# Designing a nanobody against a CBS domain-containing protein

The target is a CBS domain-containing protein from Glycomycetaceae.

Target sequence, possibly one domain of the protein: MATARDLMHSHAHCIQAHDTAGNAARMLAEHDIGALPICDAEGVIKGILTDRDLAIQVMAAGFDPEAFEVGDLPQQPILVLAEVDEDADLVLAKMSENQVRRVPVVEAGAVVGMISQADVALTMPEPIVGEVVGAVSASR

Starting nanobody, numbered sequentially rather than by an antibody scheme: QVQLQESGGGLVQAGGSLRLSCAVSGIIFSESNMYWYRQAPGKQRELVAIINDTGKILYADSAKGRFTISRDNTKNTVYLQMDNLKPEDTAVYYCNAANEIGQYWGQGTQVTVSS

In silico complex, binder last:
Amino acid sequence: MATARDLMHSHAHCIQAHDTAGNAARMLAEHDIGALPICDAEGVIKGILTDRDLAIQVMAAGFDPEAFEVGDLPQQPILVLAEVDEDADLVLAKMSENQVRRVPVVEAGAVVGMISQADVALTMPEPIVGEVVGAVSASR
Amino acid sequence: QVQLQESGGGLVQAGGSLRLSCAVSGIIFSESNMYWYRQAPGKQRELVAIINDTGKILYADSAKGRFTISRDNTKNTVYLQMDNLKPEDTAVYYCNAANEIGQYWGQGTQVTVSS
Repeated sequence: MATARDLMHSHAHCIQAHDTAGNAARMLAEHDIGALPICDAEGVIKGILTDRDLAIQVMAAGFDPEAFEVGDLPQQPILVLAEVDEDADLVLAKMSENQVRRVPVVEAGAVVGMISQADVALTMPEPIVGEVVGAVSASR
Repeated sequence: QVQLQESGGGLVQAGGSLRLSCAVSGIIFSESNMYWYRQAPGKQRELVAIINDTGKILYADSAKGRFTISRDNTKNTVYLQMDNLKPEDTAVYYCNAANEIGQYWGQGTQVTVSS
């Protein structure tokens, strides 16, 4: 069965909480990614920011992106993570149950990748998606 | 059990002032980032001001020069002093706290600024 490693977009990019929203935006652009883990000085993941967080919370409100530290973004109520060897269907269930669109993937405490809902749609065959929807609808 | 309770809203004439308070319990207040948001009818909730756990303050453009956020860690309370109020400041104002465990919302307090 597929694992988180099979679903994830591999990268080890992490931004420090004291770094700026401007630098976060530059990292997202440089690496062509839509989300970035936020880590403390020990490399422990403390949150995740998205390009939408920067656009809506920082830019649209008129905050200065060079003064706005990413650690000051409101964090999600639950930080949802996946272990690299975790079953893919368990990760997908966690995404649905916690209503998160992105899940950082960790190996031995270090960030090794990110799973996005968009990546799942591109990776998973349509019959698998239709099978899940069909099973829920047919349970009568 | 985490509770955030806003107070100090009401009806005020343009040019007037209000002081909002948010009393917080059930979390370690001194380690929490505190936020004020507002939501006008038919609009998305918007971030107005931030005061983080070290006392660093940031304001949105709409608030700069007119609003002052502050906190009192001995009373577990965050404040928003709103001066020179305008009709466009009419909204429900929400207190929000965030820390490593979660993000918590108050029920909101209505601010109405008449012309």

All structures and binding changes here are computed rather than measured, and reflect how a prediction model judges each variant's interface.

## 1. I50->G

What happens when I50->G removes a side chain from the binder's CDR2?

The modelled interaction gets much weaker than in the starting design. Binder I50 rests against the aromatic rings of target F63 and F68. With glycine there, the binder cannot be placed reliably on the target, so its new contacts are unknown. A branched hydrocarbon is well suited to covering aromatic rings, and removing it probably hollows out a hydrophobic part of the interface. The starting design remains the template, meaning the best design so far and the one that receives the next mutation.

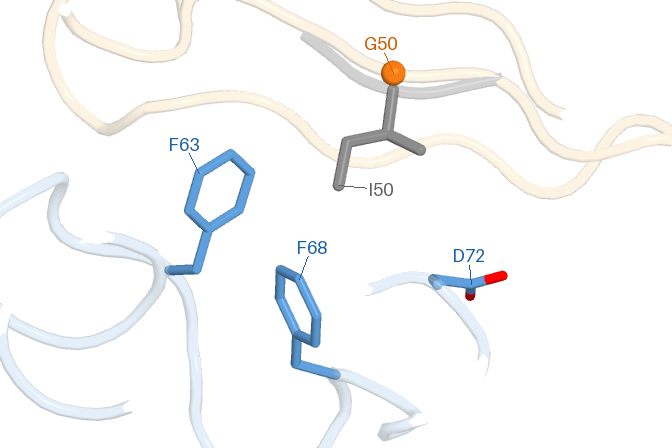
Binder I50->G, laid onto the template's pose near target F63, F68 and D72, with the old side chain gray, the new residue orange and target residues blue. In every panel, a dashed line is a polar contact in that particular model; some don't hold up in repeat predictions, and the text doesn't count them.

## 2. I101->V

Does it matter if I101->V shortens a hydrophobic side chain in the binder's CDR3?

The modelled interaction stays about the same. Isoleucine only grazes target P77, and so does valine, which is one carbon smaller. That carbon appears to contribute little, and the template keeps I101.

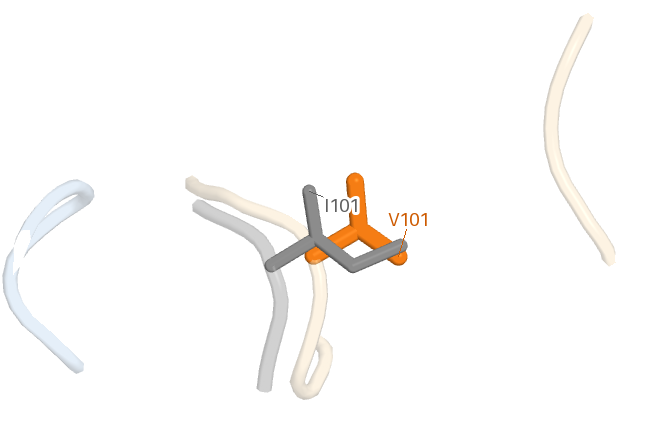
Binder I101->V, with no target residue near enough to be drawn.

## 3. E100->W

How does the binder respond to E100->W, which trades an acid in CDR3 for a large aromatic group?

This design has a weaker modelled interaction. Glutamate makes only marginal contact with K46, on a strand of the target, whereas tryptophan lies against it. The closer contact does not explain the decline, though a bulky, rigid ring may be awkward to accommodate beside this charged residue. The mutation is dropped.

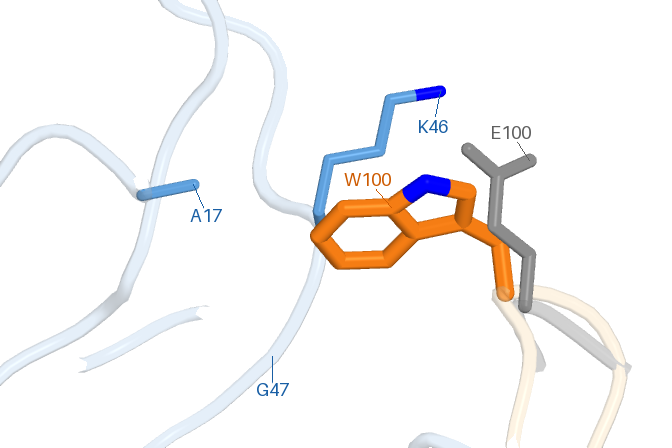
Binder E100->W with target A17, K46 and G47.

## 4. D53->K

What follows from reversing a charge in the binder's CDR2 with D53->K?

The modelled interaction gets stronger. Neither aspartate nor lysine holds a consistent contact with the target, so the contacts give no explanation. One possibility is electrostatics at a distance: CDR2 faces the acidic target residues E69 and D72, and a more positive loop may suit them. The design with K53 becomes the template.

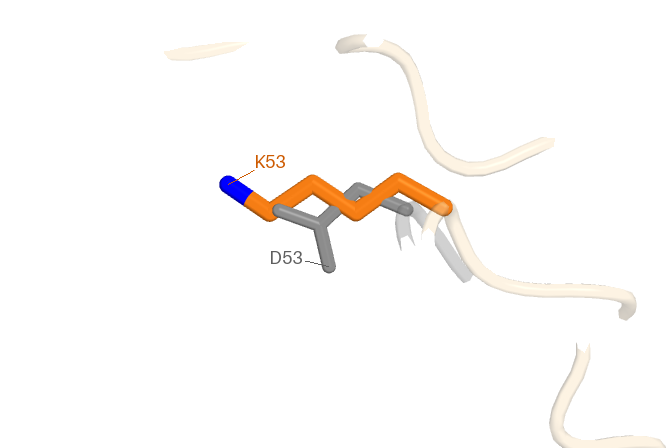
Binder D53->K, with no target residue within drawing range.

## 5. G102->F

What does G102->F do by adding an aromatic ring to the binder's CDR3?

It leaves the modelled interaction essentially unchanged. Glycine brushes target P77, and phenylalanine does no more despite its size. Aromatic rings can stack well on proline, but this one does not seem positioned to do so. The template retains G102.

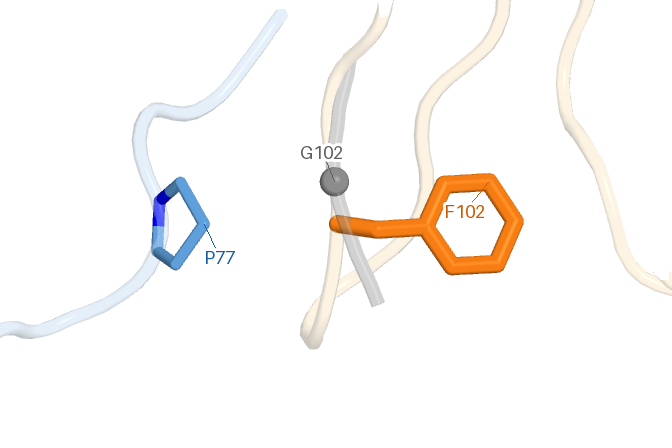
Binder G102->F beside target P77.

## 6. Q103->L

How does Q103->L, a swap from polar to hydrophobic in the binder's CDR3, affect the complex?

The result is a stronger modelled interaction. Glutamine sits against target P74 and forms a hydrogen bond to the backbone of target Q75. Leucine gives up that bond but fits along target P74, Q75 and Q76.

A hydrogen bond near the surface competes with water and often brings little net benefit, so broader nonpolar coverage of this loop plausibly outweighs its loss. L103 joins K53 in the template.

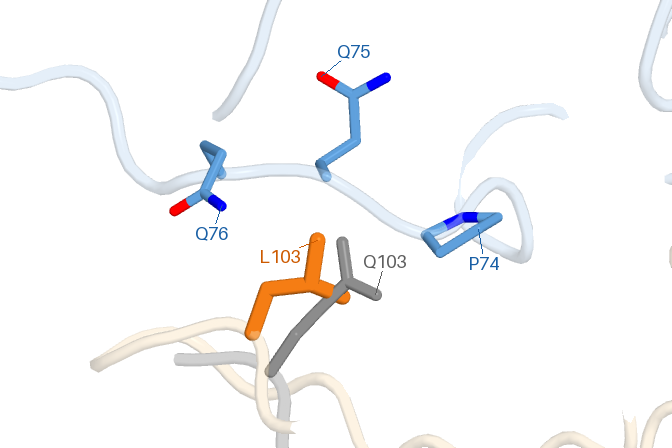
Binder Q103->L with target P74, Q75 and Q76.

## 7. L58->R

What if L58->R puts a long, positive side chain into the binder's CDR2?

The modelled interaction weakens. Leucine lies against target F63 and F68. Arginine keeps those contacts, adds salt bridges to target E69 and D72, and donates a hydrogen bond to the backbone of target A67. Meanwhile, binder K56 loses its own bond to that backbone.

Arginine may therefore be competing for a role that K56 already fills, while bringing charge next to rings better matched by leucine. New contacts have to be weighed against what they displace. L58 stays.

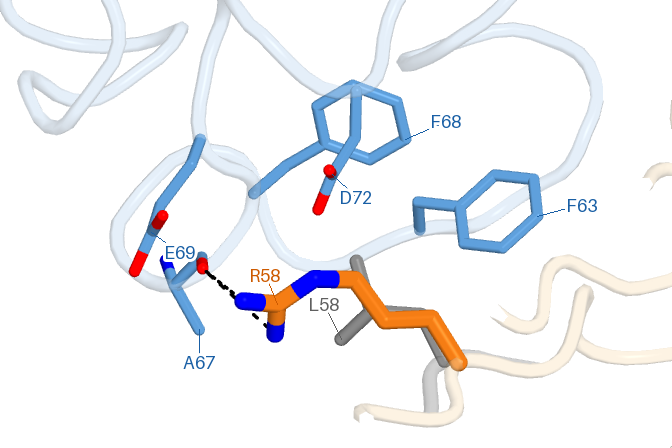
Binder L58->R among target F63, A67, F68, E69 and D72.

## 8. N96->Y

What comes of enlarging a residue at the base of the binder's CDR3 with N96->Y?

A weaker modelled interaction follows. Asparagine scarcely reaches target P74, while tyrosine settles against it. At the same time, binder L103 loses its contact with P74 and picks up target P77. The ring seems to crowd leucine out of a favorable position, and the template keeps N96.

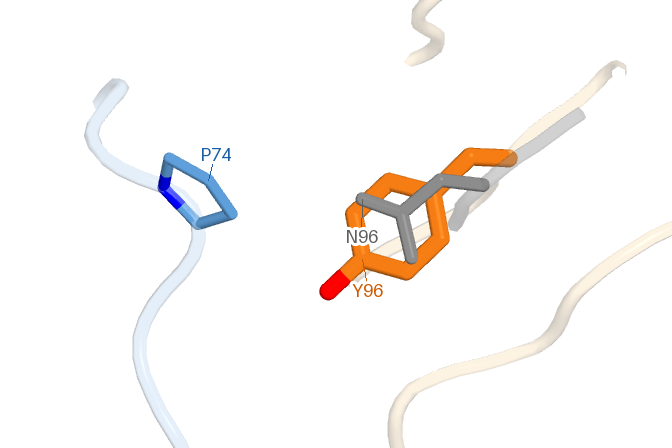
Binder N96->Y next to target P74.

## 9. N52->D

How much difference does N52->D make, turning an amide in the binder's CDR2 into an acid of similar shape?

It makes the modelled interaction far weaker. Asparagine touches target D72 and forms a hydrogen bond with it. Aspartate still touches D72, but it lacks the amide's donor group and brings one negative charge close to another. With size nearly constant, the lost bond and the added repulsion are the likely causes. N52 is retained.

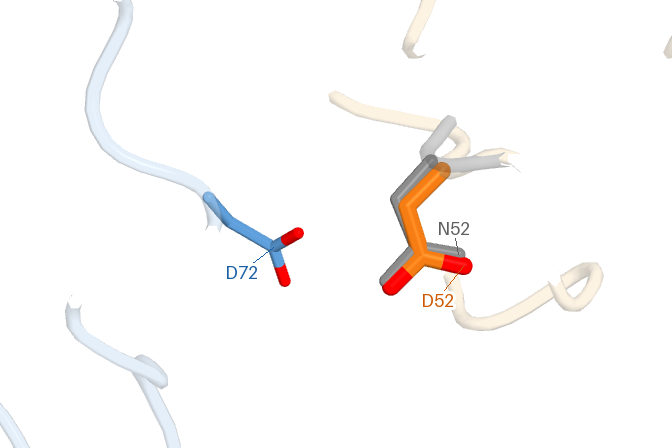
Binder N52->D with target D72.

## 10. Y35->S

What is the effect of Y35->S in the binder's CDR1, which keeps a hydroxyl group but removes the ring?

The modelled interaction weakens sharply. Tyrosine lies across target D72 and P74 and forms a hydrogen bond to the D72 backbone. The serine design yields no trustworthy binding arrangement, so its contacts cannot be read. Presumably the ring both supplies contact surface and holds the hydroxyl at a distance that serine cannot span. The template keeps Y35.

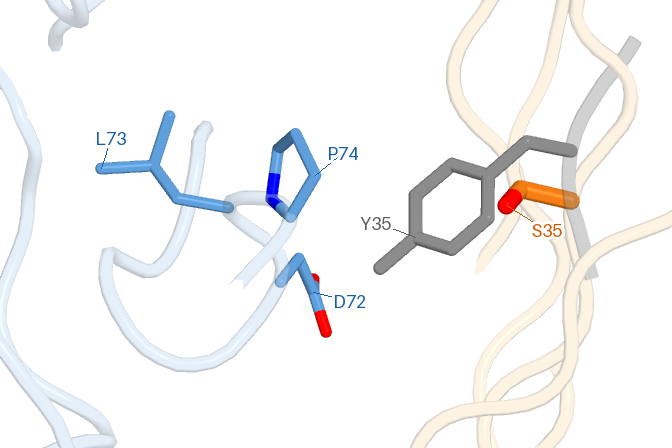
Binder Y35->S with target D72, L73 and P74.

## 11. E100->R

Does switching from negative to positive with E100->R in the binder's CDR3 change anything?

The strength of the modelled interaction hardly moves. In the current template, E100 forms a salt bridge with target K46, and arginine replaces it with a pairing of like charges. The contacts alone would suggest a penalty. Perhaps these long, flexible side chains are exposed enough for water to screen their charges.

This also suggests that the earlier cost of tryptophan comes from its bulk or rigidity more than from losing the acid. E100 stays in the template.

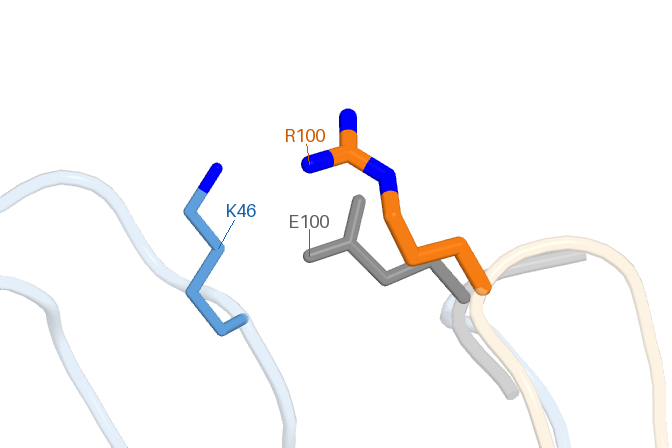
Binder E100->R beside target K46.

## 12. L103->G

Where does L103->G, which removes a leucine side chain from the binder's CDR3, leave the design?

The modelled interaction becomes much weaker. Leucine covers target P74, Q75 and Q76, whereas glycine makes no lasting contact.

The effects spread across the interface. Binder Y35 comes away from target P74, and binder Y37 and N52 lose their hydrogen bonds to target Q57 and D72, respectively. Y37 now meets P74, and binder K64 bonds to the backbone of target G62, but these gains do not compensate. L103 appears to help seat the whole binder, and it remains in the template.

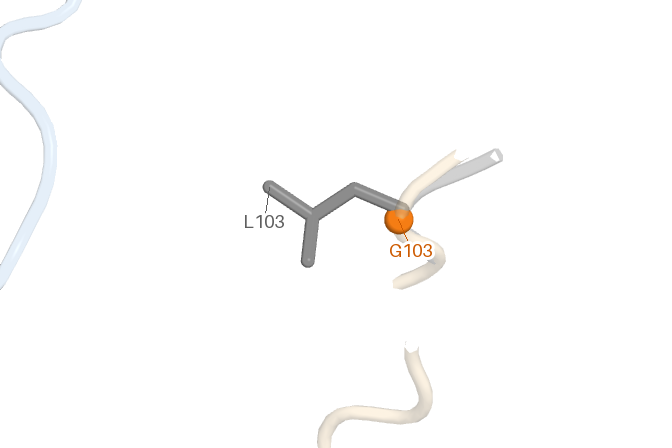
Binder L103->G, with the template binder laid onto the new pose and no target residue near enough to be drawn.

## 13. I101->E

What happens if I101->E introduces a negative charge into the binder's CDR3?

There is no appreciable change in the modelled interaction. Glutamate skims target P77 just as isoleucine does, which suggests that this position need not be hydrophobic. The mutation is not carried forward.

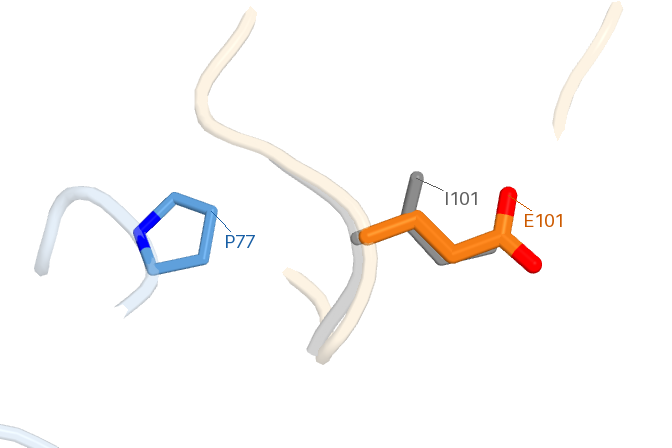
Binder I101->E near target P77.

## 14. I101->K

And what does a positive charge do at the same binder position, with I101->K?

The modelled interaction again holds steady. Lysine, like isoleucine, has only a glancing contact with target P77. Since valine, glutamate and lysine all behave alike, the side chain probably faces mostly into solvent. The template is unchanged.

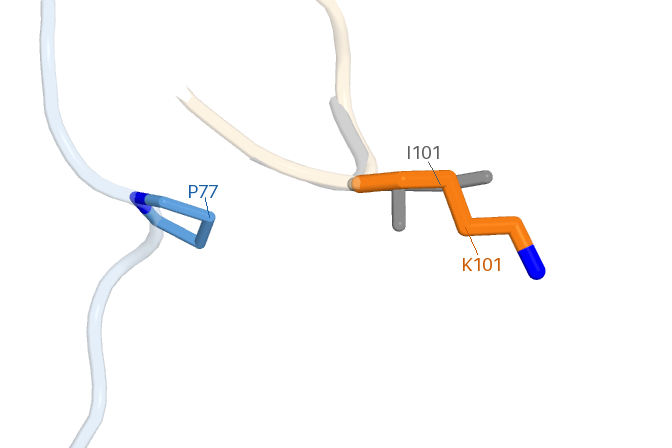
Binder I101->K near target P77.

## 15. N33->F

How does the design fare when N33->F replaces a small polar residue in the binder's CDR1 with a hydrophobic ring?

Its modelled interaction gets weaker. In the template, asparagine lightly touches target G71 and D72. Phenylalanine presses against D72, while binder Y35 and N52 lose their close packing with that residue. Binder K56 also loses its hydrogen bond to the backbone of target A67.

A nonpolar ring is a poor partner for a carboxylate, and this one seems to disturb the residues already arranged around it. N33 is kept.

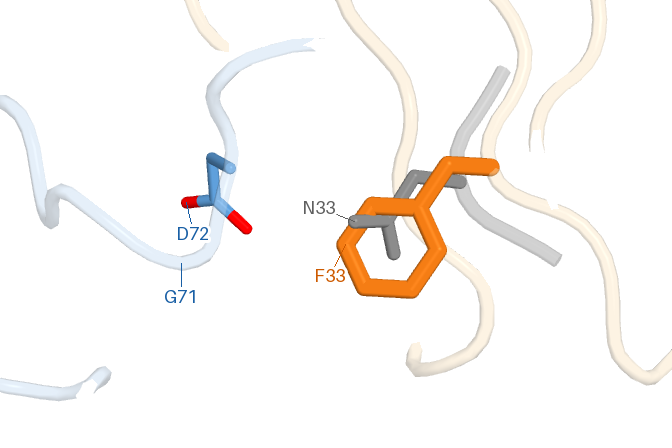
Binder N33->F with target G71 and D72.

## 16. N96->G

What results when N96->G takes away the side chain at the base of the binder's CDR3?

The modelled interaction is about as strong as before. Asparagine's faint contact with target P74 disappears, and glycine forms no stable replacement. Read alongside the tyrosine design, this suggests that the side chain contributes little itself but can obstruct a neighbor when enlarged. The template stays as it is.

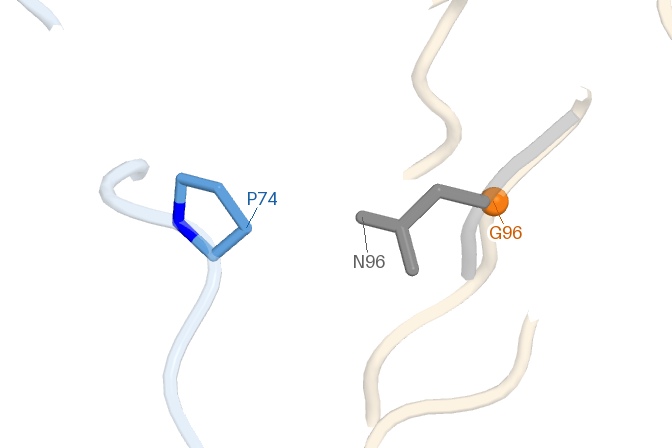
Binder N96->G with target P74.

## The final design

The best design carries D53->K and Q103->L. Its modelled interaction is much stronger than that of the starting nanobody, and its interface is predicted with moderate confidence.

Final sequence: QVQLQESGGGLVQAGGSLRLSCAVSGIIFSESNMYWYRQAPGKQRELVAIINKTGKILYADSAKGRFTISRDNTKNTVYLQMDNLKPEDTAVYYCNAANEIGLYWGQGTQVTVSS

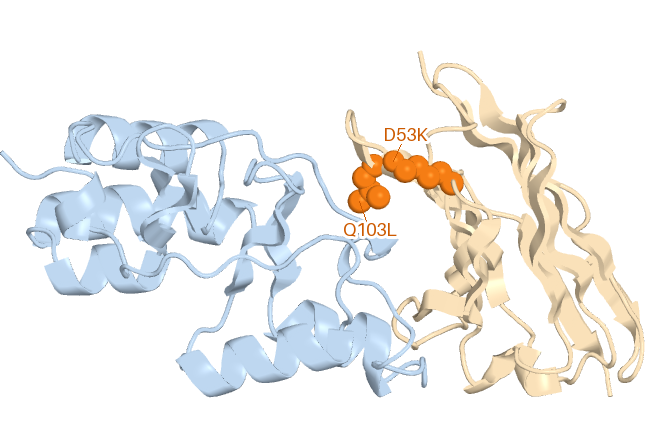
The whole final complex, with the target pale blue, the binder pale orange and the side chains from D53->K and Q103->L as orange spheres.

## What this target wants from a binder

The predictions favor hydrophobic cover in two places. Target F63 and F68 suit the aliphatic side chains of binder I50 and L58, while the target loop from P74 to Q76 suits leucine at binder position 103. Glycine at 50 or 103 is very costly in the models, and arginine at 58 is disfavored despite its extra polar contacts.

Around target D72, the predictions favor well-placed hydrogen bond donors: binder Y35 reaches its backbone while leaning on target P74, and the neutral amide of binder N52 meets its side chain. Lysine is preferred to aspartate at binder position 53, possibly because this part of the target is acidic.

Other contacts support the final model, although no mutation tests them directly. Binder K56 pairs with target E69 and the A67 backbone, and binder Y37 bonds to target Q57. The binder's framework residues L47, A60 and D61 meet the target loop from A61 to F63.

The predictions argue against an acid at binder position 52, a small residue at 35, and large aromatic rings at 33, 96 or 100. They tolerate varied side chains at 101, arginine at 100, phenylalanine at 102 and glycine at 96, with no clear gain from any. Overall, they favor a binder that covers the target's nonpolar patches, offers donors to its D72, and avoids crowding the side chains that already do these jobs.